# Mutational review of a nanobody against the KIF1B PH domain

The target was the PH domain of rat kinesin-like protein KIF1B.

Target sequence: VVSKKGYLHFKEPLSSNWAKHFVVVRRPYVFIYNSDKDPVERGIINLSTAQVEYSEDQQAMLKTPNTFAVCTKHRGVLLQALNDKDMNDWLYAFNPLLA

Starting nanobody, numbered sequentially along the chain: QVQLVETGGGLVQPGGSLRLSCTASGFTFSESAMRWVRQAPGKGLEWLSGIIANGDITTYADSVKGRFTISRDNAKNTLYLQMNSLQPDDTAVYFCAAELDDDIIWPGDDPDDDYWGQGTQVTVSS

Here is the predicted structure of the unmutated complex.
């Protein structure tokens, strides 16, 4: 069952650039595609082992609104939503306890 | 100490098949997503395939989808790549890579982690 799908921007690890990916949350997994017409999962997140983090202070410091993080034991990746409402919907989809 | 050892490479004729193996030690293989990557002569790294920790979900680059099959045996700490319908363009050194203790496959062609093996040579030539 799909909890949410749509585009998110992913911060590239060694660059100031962001990469746009189509994201489908089908708990406990998040599937990442290059576009909504891409038949191949390019990435997969297991939400049972990942943490979703959000801080208004972090957004202000980074000057990147509507941004949250997905953190695992060894990695952290910043994701940017379209607007405040979209970000709240994404946060809820990733972790319903964040609503 | 993390170690990944690839085996099973060799010389094969166009249209042929090979099965690669990657034996892992030094981390919790059953909790780690795994990937196959290759590097052709004079070229950069190309991501090929990934598999989540329990093996239920796999993904493939367009260049190998339908020809290659990734699988894992968590009881033997071993990752596999079955390669069918091999063509000369598949000639490369093939590496396995681990997302250490994380069940995540990030999108991209570059394995940024420090945990990949020495590789095994696959040569497709008539």
């Amino acid at each position: 069952v799909v909890s949410k799908k749509g585009y998110l921007h992913f911060k590239e690890p060694l660059s100031s650039n962001w990469a746009k990916h189509f994201v489908v949350v089908r708990r406990p997994y998040v599937f990442i595609y290059n576009s909504d017409k891409d038949p191949v999962e390019r990435g997969i997140i297991n939400l049972s082992t990942a943490q979703v983090e959000y801080s208004e202070d972090q957004q202000a410091m980074l000057k990147t609104p509507n941004t949250f993080a997905v953190c695992t034991k060894h990695r952290g990746v910043l994701l940017q939503a379209l607007n405040d409402k979209d970000m709240n919907d994404w946060l809820y989809a990733f972790n319903p306890l964040l609503a | 100490q993390v170690q990944l050892v690839e085996t099973g490479g060799g010389l094969v004729q166009p249209g042929g098949s090979l099965r690669l193996s990657c034996t892992a030690s030094g981390f919790t293989f059953s909790e780690s997503a795994m990937r196959w990557v290759r590097q052709a002569p004079g070229k950069g790294l190309e991501w090929l395939s990934g598999i989540i920790a329990n093996g239920d979900i796999t993904t493939y680059a367009d260049s190998v989808k339908g020809r290659f099959t990734i699988s894992r045996d968590n009881a033997k700490n071993t990752l596999y790549l079955q390669m069918n319908s091999l063509q000369p363009d598949d000639t490369a050194v093939y590496f396995c890579a681990a997302e250490l203790d994380d069940d995540i496959i990030w999108p991209g062609d570059d394995p940024d982690d420090d945990y990949w093996g020495q590789g095994t040579q696959v040569t497709v030539s008539s």

All structures and outcomes described here were predicted computationally, and none was measured in an experiment.

## T59K, D101W and I105F

In the starting nanobody, CDR2 Thr59 hydrogen-bonded to the backbone of target Glu41. In CDR3, Asp101 grazed target Lys73 and His74, while Ile105 lay against target Gly43 and Ile44, pairing its backbone with the latter.

The triple mutant ranked far worse than the start. It could not be placed reliably on the target, and the loss could not be assigned to any one mutation.

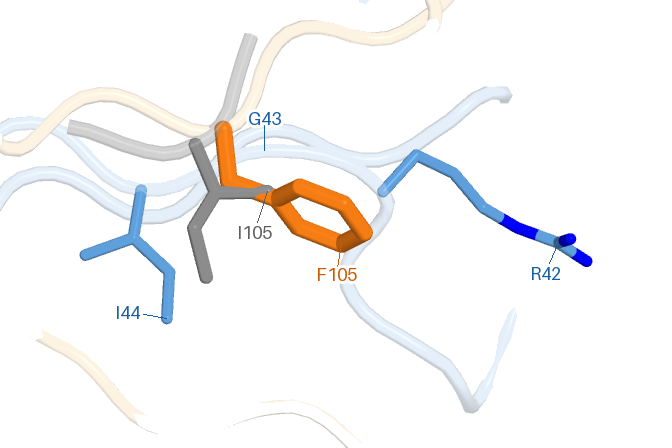
The I105F site with target Arg42, Gly43 and Ile44, showing the old side chain in gray, the new one in orange and target residues in blue. Here and below, any dashes link polar atoms that lie close in one sampled model; the discussion ignores those that don't recur across predictions.

## P107F

Binder Pro107, in CDR3, rested against target His21, Ile32, Arg42 and Gly43. Phenylalanine here was predicted to destabilize the complex. No dependable binding geometry emerged, so the cause remained open, and the starting design stayed the current lead.

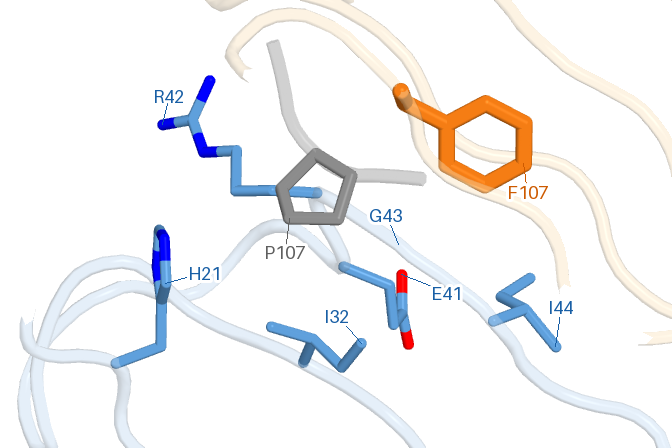
P107F laid onto the earlier design's pose, near target His21, Ile32, Arg42 and Gly43.

## I105F

This mutant changed only CDR3 Ile105, the neighbor of target Gly43 and Ile44. It was predicted to bind more weakly than the current lead, and its placement was uncertain. An aromatic ring may have fitted poorly where the binder's backbone ran so close to the target strand.

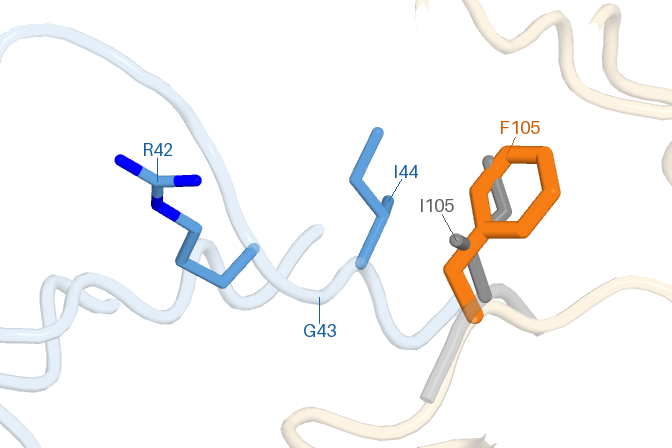
I105F beside target Arg42, Gly43 and Ile44.

## W106Q

CDR3 Trp106 contacted target Phe10, Arg75 and Val77. Replacing it with glutamine was computed to be unfavorable. The resulting complex was poorly defined, but in this loop arrangement a smaller, polar side chain plausibly left nonpolar target surface uncovered.

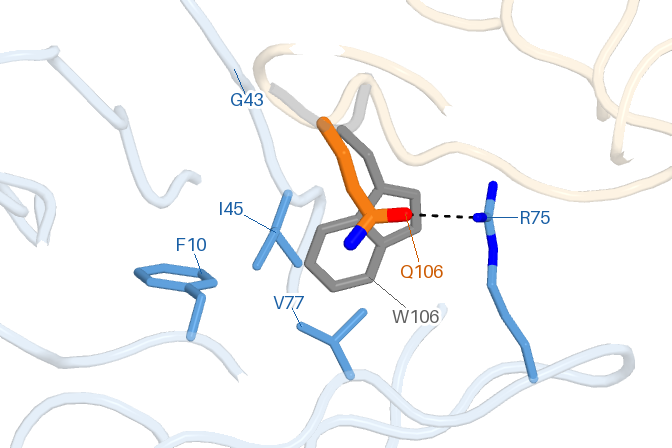
W106Q with target Phe10, Ile45, Arg75 and Val77.

## D101P

Proline replaced CDR3 Asp101, which only brushed target Lys73 and His74. The mutant ranked worse than the current lead and lacked a trustworthy pose. Such light contacts did not explain the result, though losing the charge or restricting the backbone could have mattered.

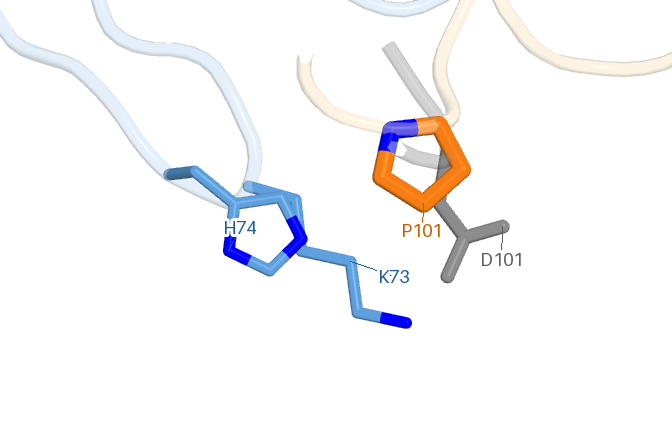
D101P laid onto the earlier design's pose, beside target Lys73 and His74.

## N54M, T59H and D102H

In CDR2, Asn54 lay just within reach of target Tyr29, and Thr59 bonded to the backbone of target Glu41. CDR3 Asp102 hydrogen-bonded to target Thr72 and the backbone of Lys73 and His74.

Together the mutations were predicted to destabilize the complex severely, leaving its geometry unresolved. Histidines may have been unable to reproduce the hydrogen bonds of the shorter residues, but no mutation was tested alone.

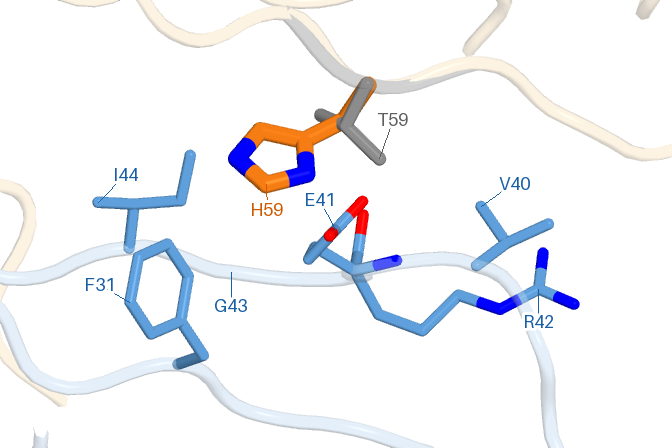
T59H laid onto the earlier design's pose, near target Phe31, Val40, Glu41 and Ile44.

## D103S

CDR3 Asp103 sat against target Asn46, forming both backbone and side-chain hydrogen bonds. The serine mutant was predicted to bind more weakly. Its contacts could not be read with confidence, although serine may have been a poorer partner for the asparagine amide.

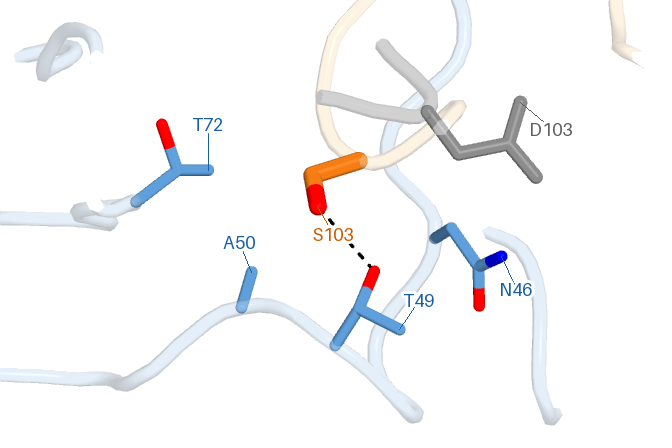
D103S with target Asn46, Thr49, Ala50 and Thr72.

## R35Q, I57L and P107D

CDR1 Arg35 lay near the similarly charged target Arg75, and CDR2 Ile57 covered target Tyr29, Phe31 and Ile44. CDR3 Pro107 met the target patch around His21 and Ile32.

This combination ranked worse and gave no reliable bound structure. Any relief of charge repulsion may have been outweighed by reshaping position 57 or putting a carboxylate beside target Ile32.

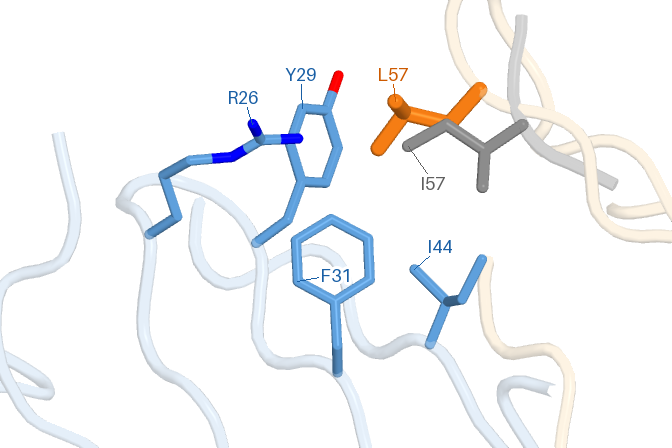
I57L among target Arg26, Tyr29, Phe31 and Ile44.

## D103N

CDR3 Asp103, the partner of target Asn46, was exchanged for its neutral amide counterpart. The change was computed to be unfavorable, so the start remained the current lead. The binding mode was unclear, but neither serine nor asparagine had substituted for aspartate, suggesting that the carboxylate helped in this version of the loop.

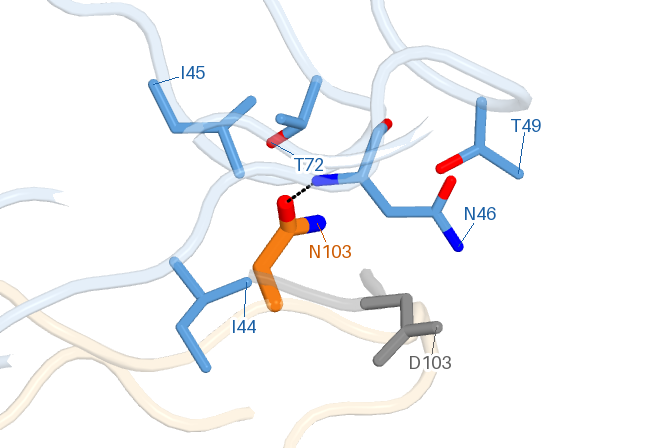
D103N with target Ile44, Ile45, Asn46, Thr49 and Thr72.

## D103G, P107F and G108D

These mutations all fell in CDR3. Asp103 had bonded to target Asn46, Pro107 had contacted target His21, Ile32, Arg42 and Gly43, and Gly108 had no persistent partner.

The mutant was predicted to bind more tightly and became the current lead, carrying all three mutations forward.

Gly103 kept the backbone bond to target Asn46. Phe107 paired its backbone with target Arg42 and leaned on Ile44, while Asp108 only skimmed Arg42. Binder Asp101 took over the hydrogen bond to target Thr72 from Asp102, which also released the target Lys73 backbone. Outside CDR3, framework Trp47 reached target Val40, Thr59 gained a hydrogen bond to target Glu41, and Ile52 lost contact with target Ile44.

Adding a glycine and removing a proline probably let the loop settle differently. No single mutation could be credited, and P107F alone had been unfavorable.

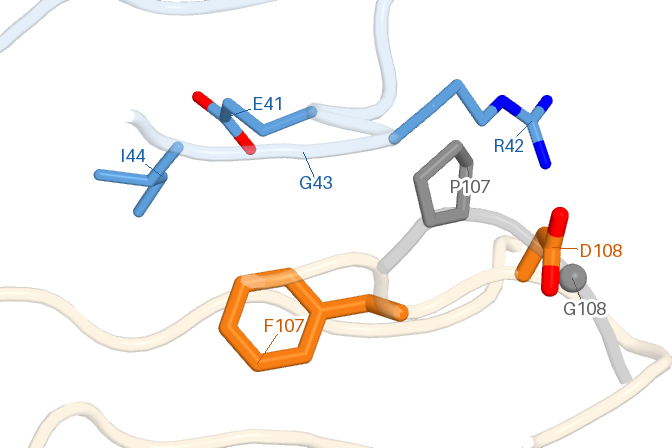
P107F and G108D, with the old binder laid onto the new pose, beside target Glu41, Arg42, Gly43 and Ile44.

## D102E

In the new lead, CDR3 Asp102 made only glancing contact with target Asn46 and Thr49. Lengthening it to glutamate ranked worse. Glu102 touched the same residues just as lightly, so the contacts offered no explanation.

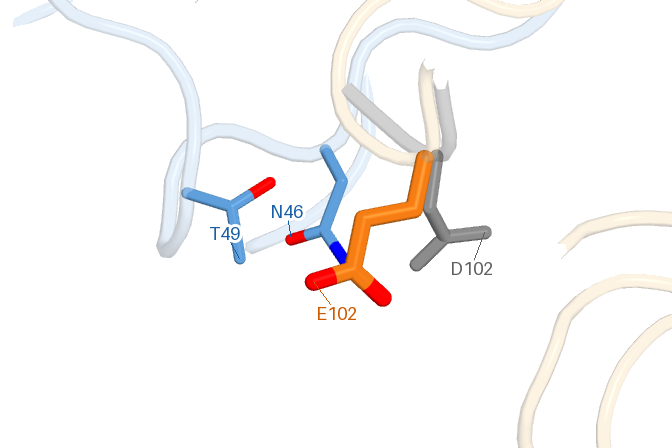
D102E beside target Asn46 and Thr49.

## D101N

CDR3 Asp101 now hydrogen-bonded to target Thr72, lay against His74 and formed a salt bridge with Arg75. The asparagine mutant was predicted to bind far more weakly and could not be positioned with confidence. Because asparagine is nearly the same size, the lost negative charge was the likely cause.

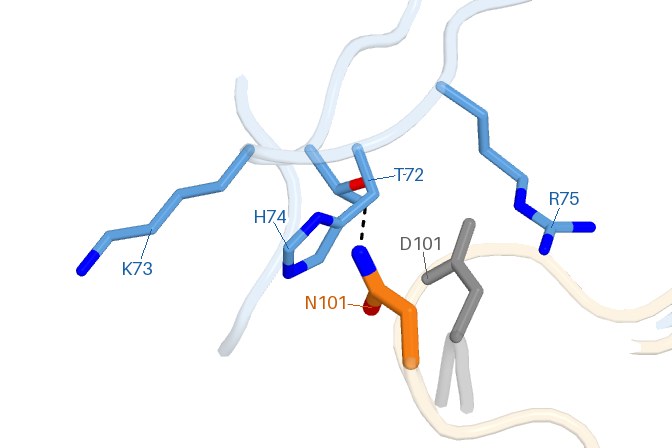
D101N with target Thr72, Lys73, His74 and Arg75.

## D113Y

CDR3 Asp113 had no lasting contact with the target. Tyrosine here was computed to be favorable, and D113Y joined the current lead. Tyr113 did not engage the target either, leaving the gain unexplained by contacts. An indirect effect on loop shape or charge was possible.

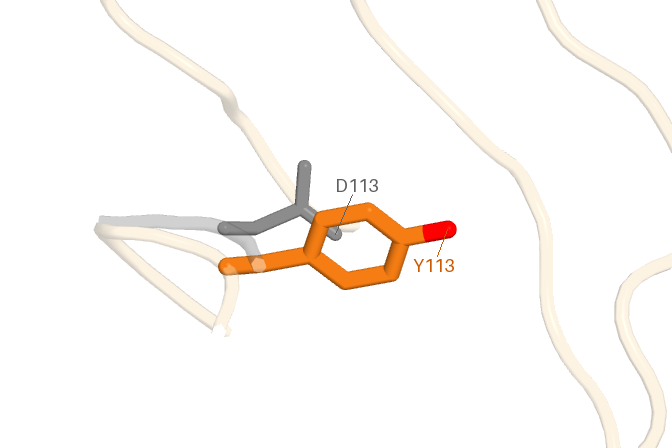
D113Y, with no target residue near enough to be drawn.

## W106Q with the altered CDR3

In the current lead, binder Trp106 lay against target Phe10, His21, Ile32 and Gly43. Its replacement by glutamine was predicted to stabilize the complex, and the mutation was kept.

Gln106 rested on target Arg75, while binder Phe107 occupied the patch that tryptophan had covered. Binder Glu31 gained a salt bridge to target Lys73, and Ile52 and Thr59 came against target Ile44. In exchange, Gly103 lost its backbone bond to target Asn46, and Ile104 left target Val70 and Thr72.

The same mutation had been unfavorable in the starting design. The likely difference was that a neighboring phenylalanine could now take over the nonpolar surface.

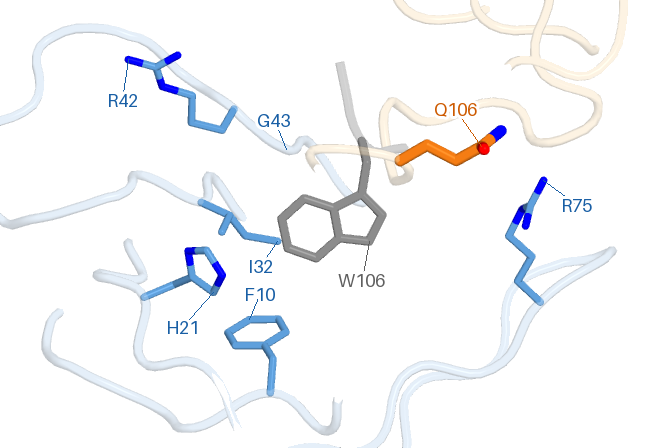
W106Q with target Phe10, His21, Ile32, Gly43 and Arg75.

## I52V

CDR2 Ile52 contacted target Tyr29 and Ile44. Shortening it to valine was computed to be highly unfavorable relative to the updated lead, and no well-defined complex resulted. Isoleucine's extra carbon may have been needed to reach this hydrophobic surface.

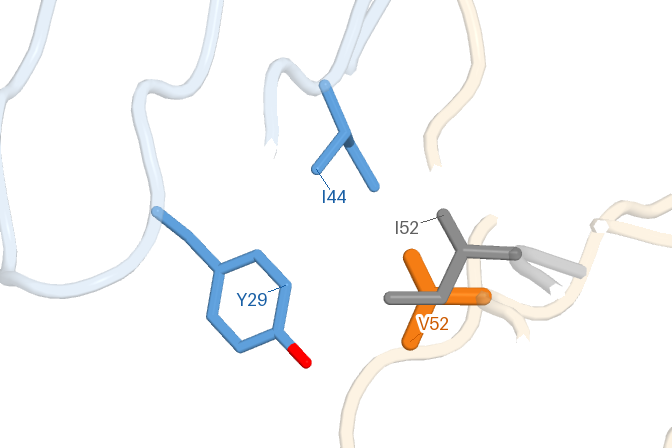
I52V beside target Tyr29 and Ile44.

## E99D

CDR3 Glu99 had paired with target Arg75 at the start but had no stable target partner in the current lead. The aspartate mutant ranked far worse.

Asp99 formed a salt bridge with Arg75, and the nanobody shifted. Binder Asp102 and Gly103 gained hydrogen bonds to target Asn46, and Ile104 regained target Val70. However, the binder lost the links from Glu31 to target Lys73, Ile52 to target Ile44, and Thr59 to the target Glu41 backbone. The new contacts apparently did not compensate for those given up.

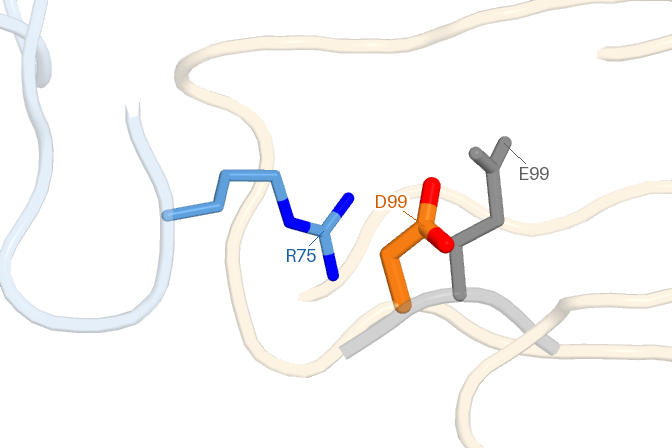
E99D with target Arg75.

## I57V

Valine replaced CDR2 Ile57, which lay across target Tyr29, Phe31 and Ile44. The mutant ranked about level with the current lead and was not adopted. Val57 kept the same partners, suggesting that a smaller branched side chain sufficed here.

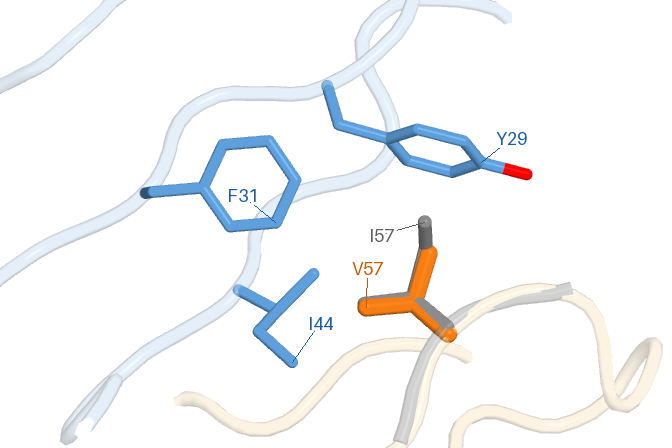
I57V against target Tyr29, Phe31 and Ile44.

## I57W, L100Q and D114Y

CDR2 Ile57 contacted target Tyr29, Phe31 and Ile44. In CDR3, Leu100 leaned on target His74, and Asp114 formed a salt bridge with target Arg75.

The mutant was predicted to bind far more weakly, with no dependable placement. Crowding at 57, lost nonpolar contact at 100 and lost charge at 114 were all plausible causes, but they could not be separated.

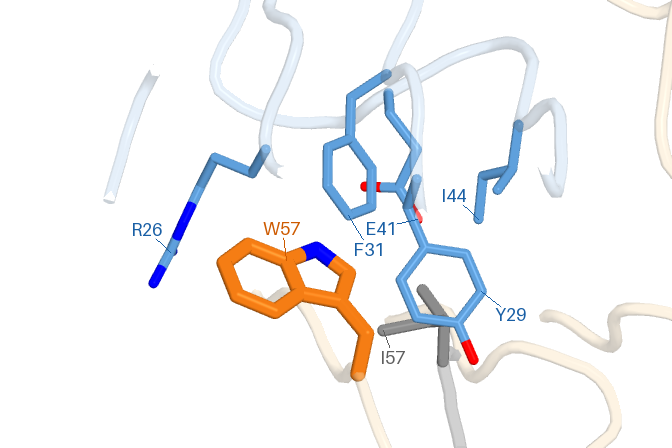
I57W among target Arg26, Tyr29, Phe31, Glu41 and Ile44.

## T59Y, I104Y and F107W

CDR2 Thr59 hydrogen-bonded to target Glu41 and touched Ile44. In CDR3, Ile104 paired its backbone with target Ile44, and Phe107 covered target Phe10, His21, Ile32, Arg42 and Gly43.

These mutations were predicted to destabilize the complex greatly, and the current lead was retained. The new contacts were uncertain. Each mutation enlarged an interface residue, so overcrowding was a reasonable guess.

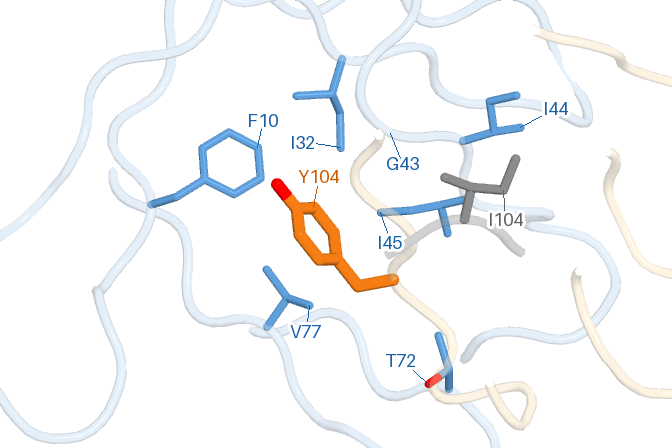
I104Y laid onto the earlier design's pose, near target Phe10, Ile32, Ile44, Ile45, Thr72 and Val77.

## The final design: D103G, W106Q, P107F, G108D and D113Y

The best design carried these five CDR3 mutations. It ranked far better than the start, and its interface was predicted with confidence.

Final sequence: QVQLVETGGGLVQPGGSLRLSCTASGFTFSESAMRWVRQAPGKGLEWLSGIIANGDITTYADSVKGRFTISRDNAKNTLYLQMNSLQPDDTAVYFCAAELDDGIIQFDDDPDYDYWGQGTQVTVSS

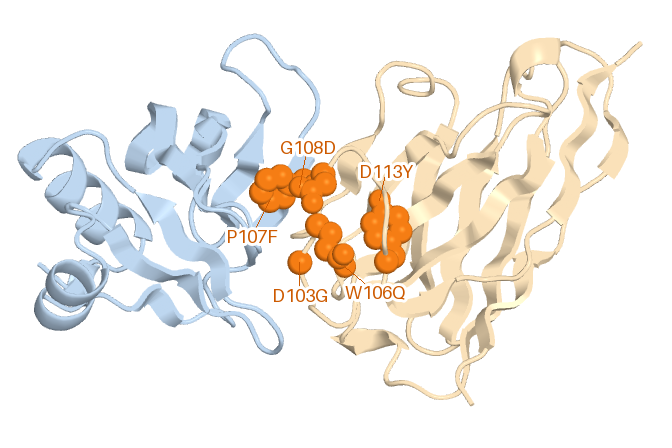
The whole final complex, with the target in pale blue, the binder in pale orange and side chains that differ from the start as orange spheres.

## What the predictions favored

On target Tyr29, Phe31 and Ile44, the predictions favored branched aliphatic side chains from CDR2. Binder position 52 preferred isoleucine strongly to valine, whereas 57 accepted either. Nearby, the small, polar Thr59 hydrogen-bonded to target Glu41, and framework Trp47 covered target Val40.

The target loop from Thr72 to Arg75 favored acidic partners. The clearest case was binder Asp101, where even asparagine was highly unfavorable. Binder Glu31 and Asp114 added modelled salt bridges to target Lys73 and Arg75, respectively, though neither was tested alone.

The target patch around Phe10, His21 and Ile32 appeared to want an aromatic ring, finally supplied by binder Phe107, with glutamine preferred beside it at 106. Binder Ile104 held CDR3 against the target strand through backbone pairing with Ile44. Gly103, Phe107 and Asp108 were supported as a set, and Tyr113 helped without any steady contact.

The predictions argued against shortening binder Glu99 or lengthening Asp102. Every combination that put a much bulkier residue at 57, 59 or 104 also fared badly, although individual blame was uncertain. Preferences at 106 and 107 depended on the rest of CDR3, so a mutation rejected in one loop arrangement could be favorable in another.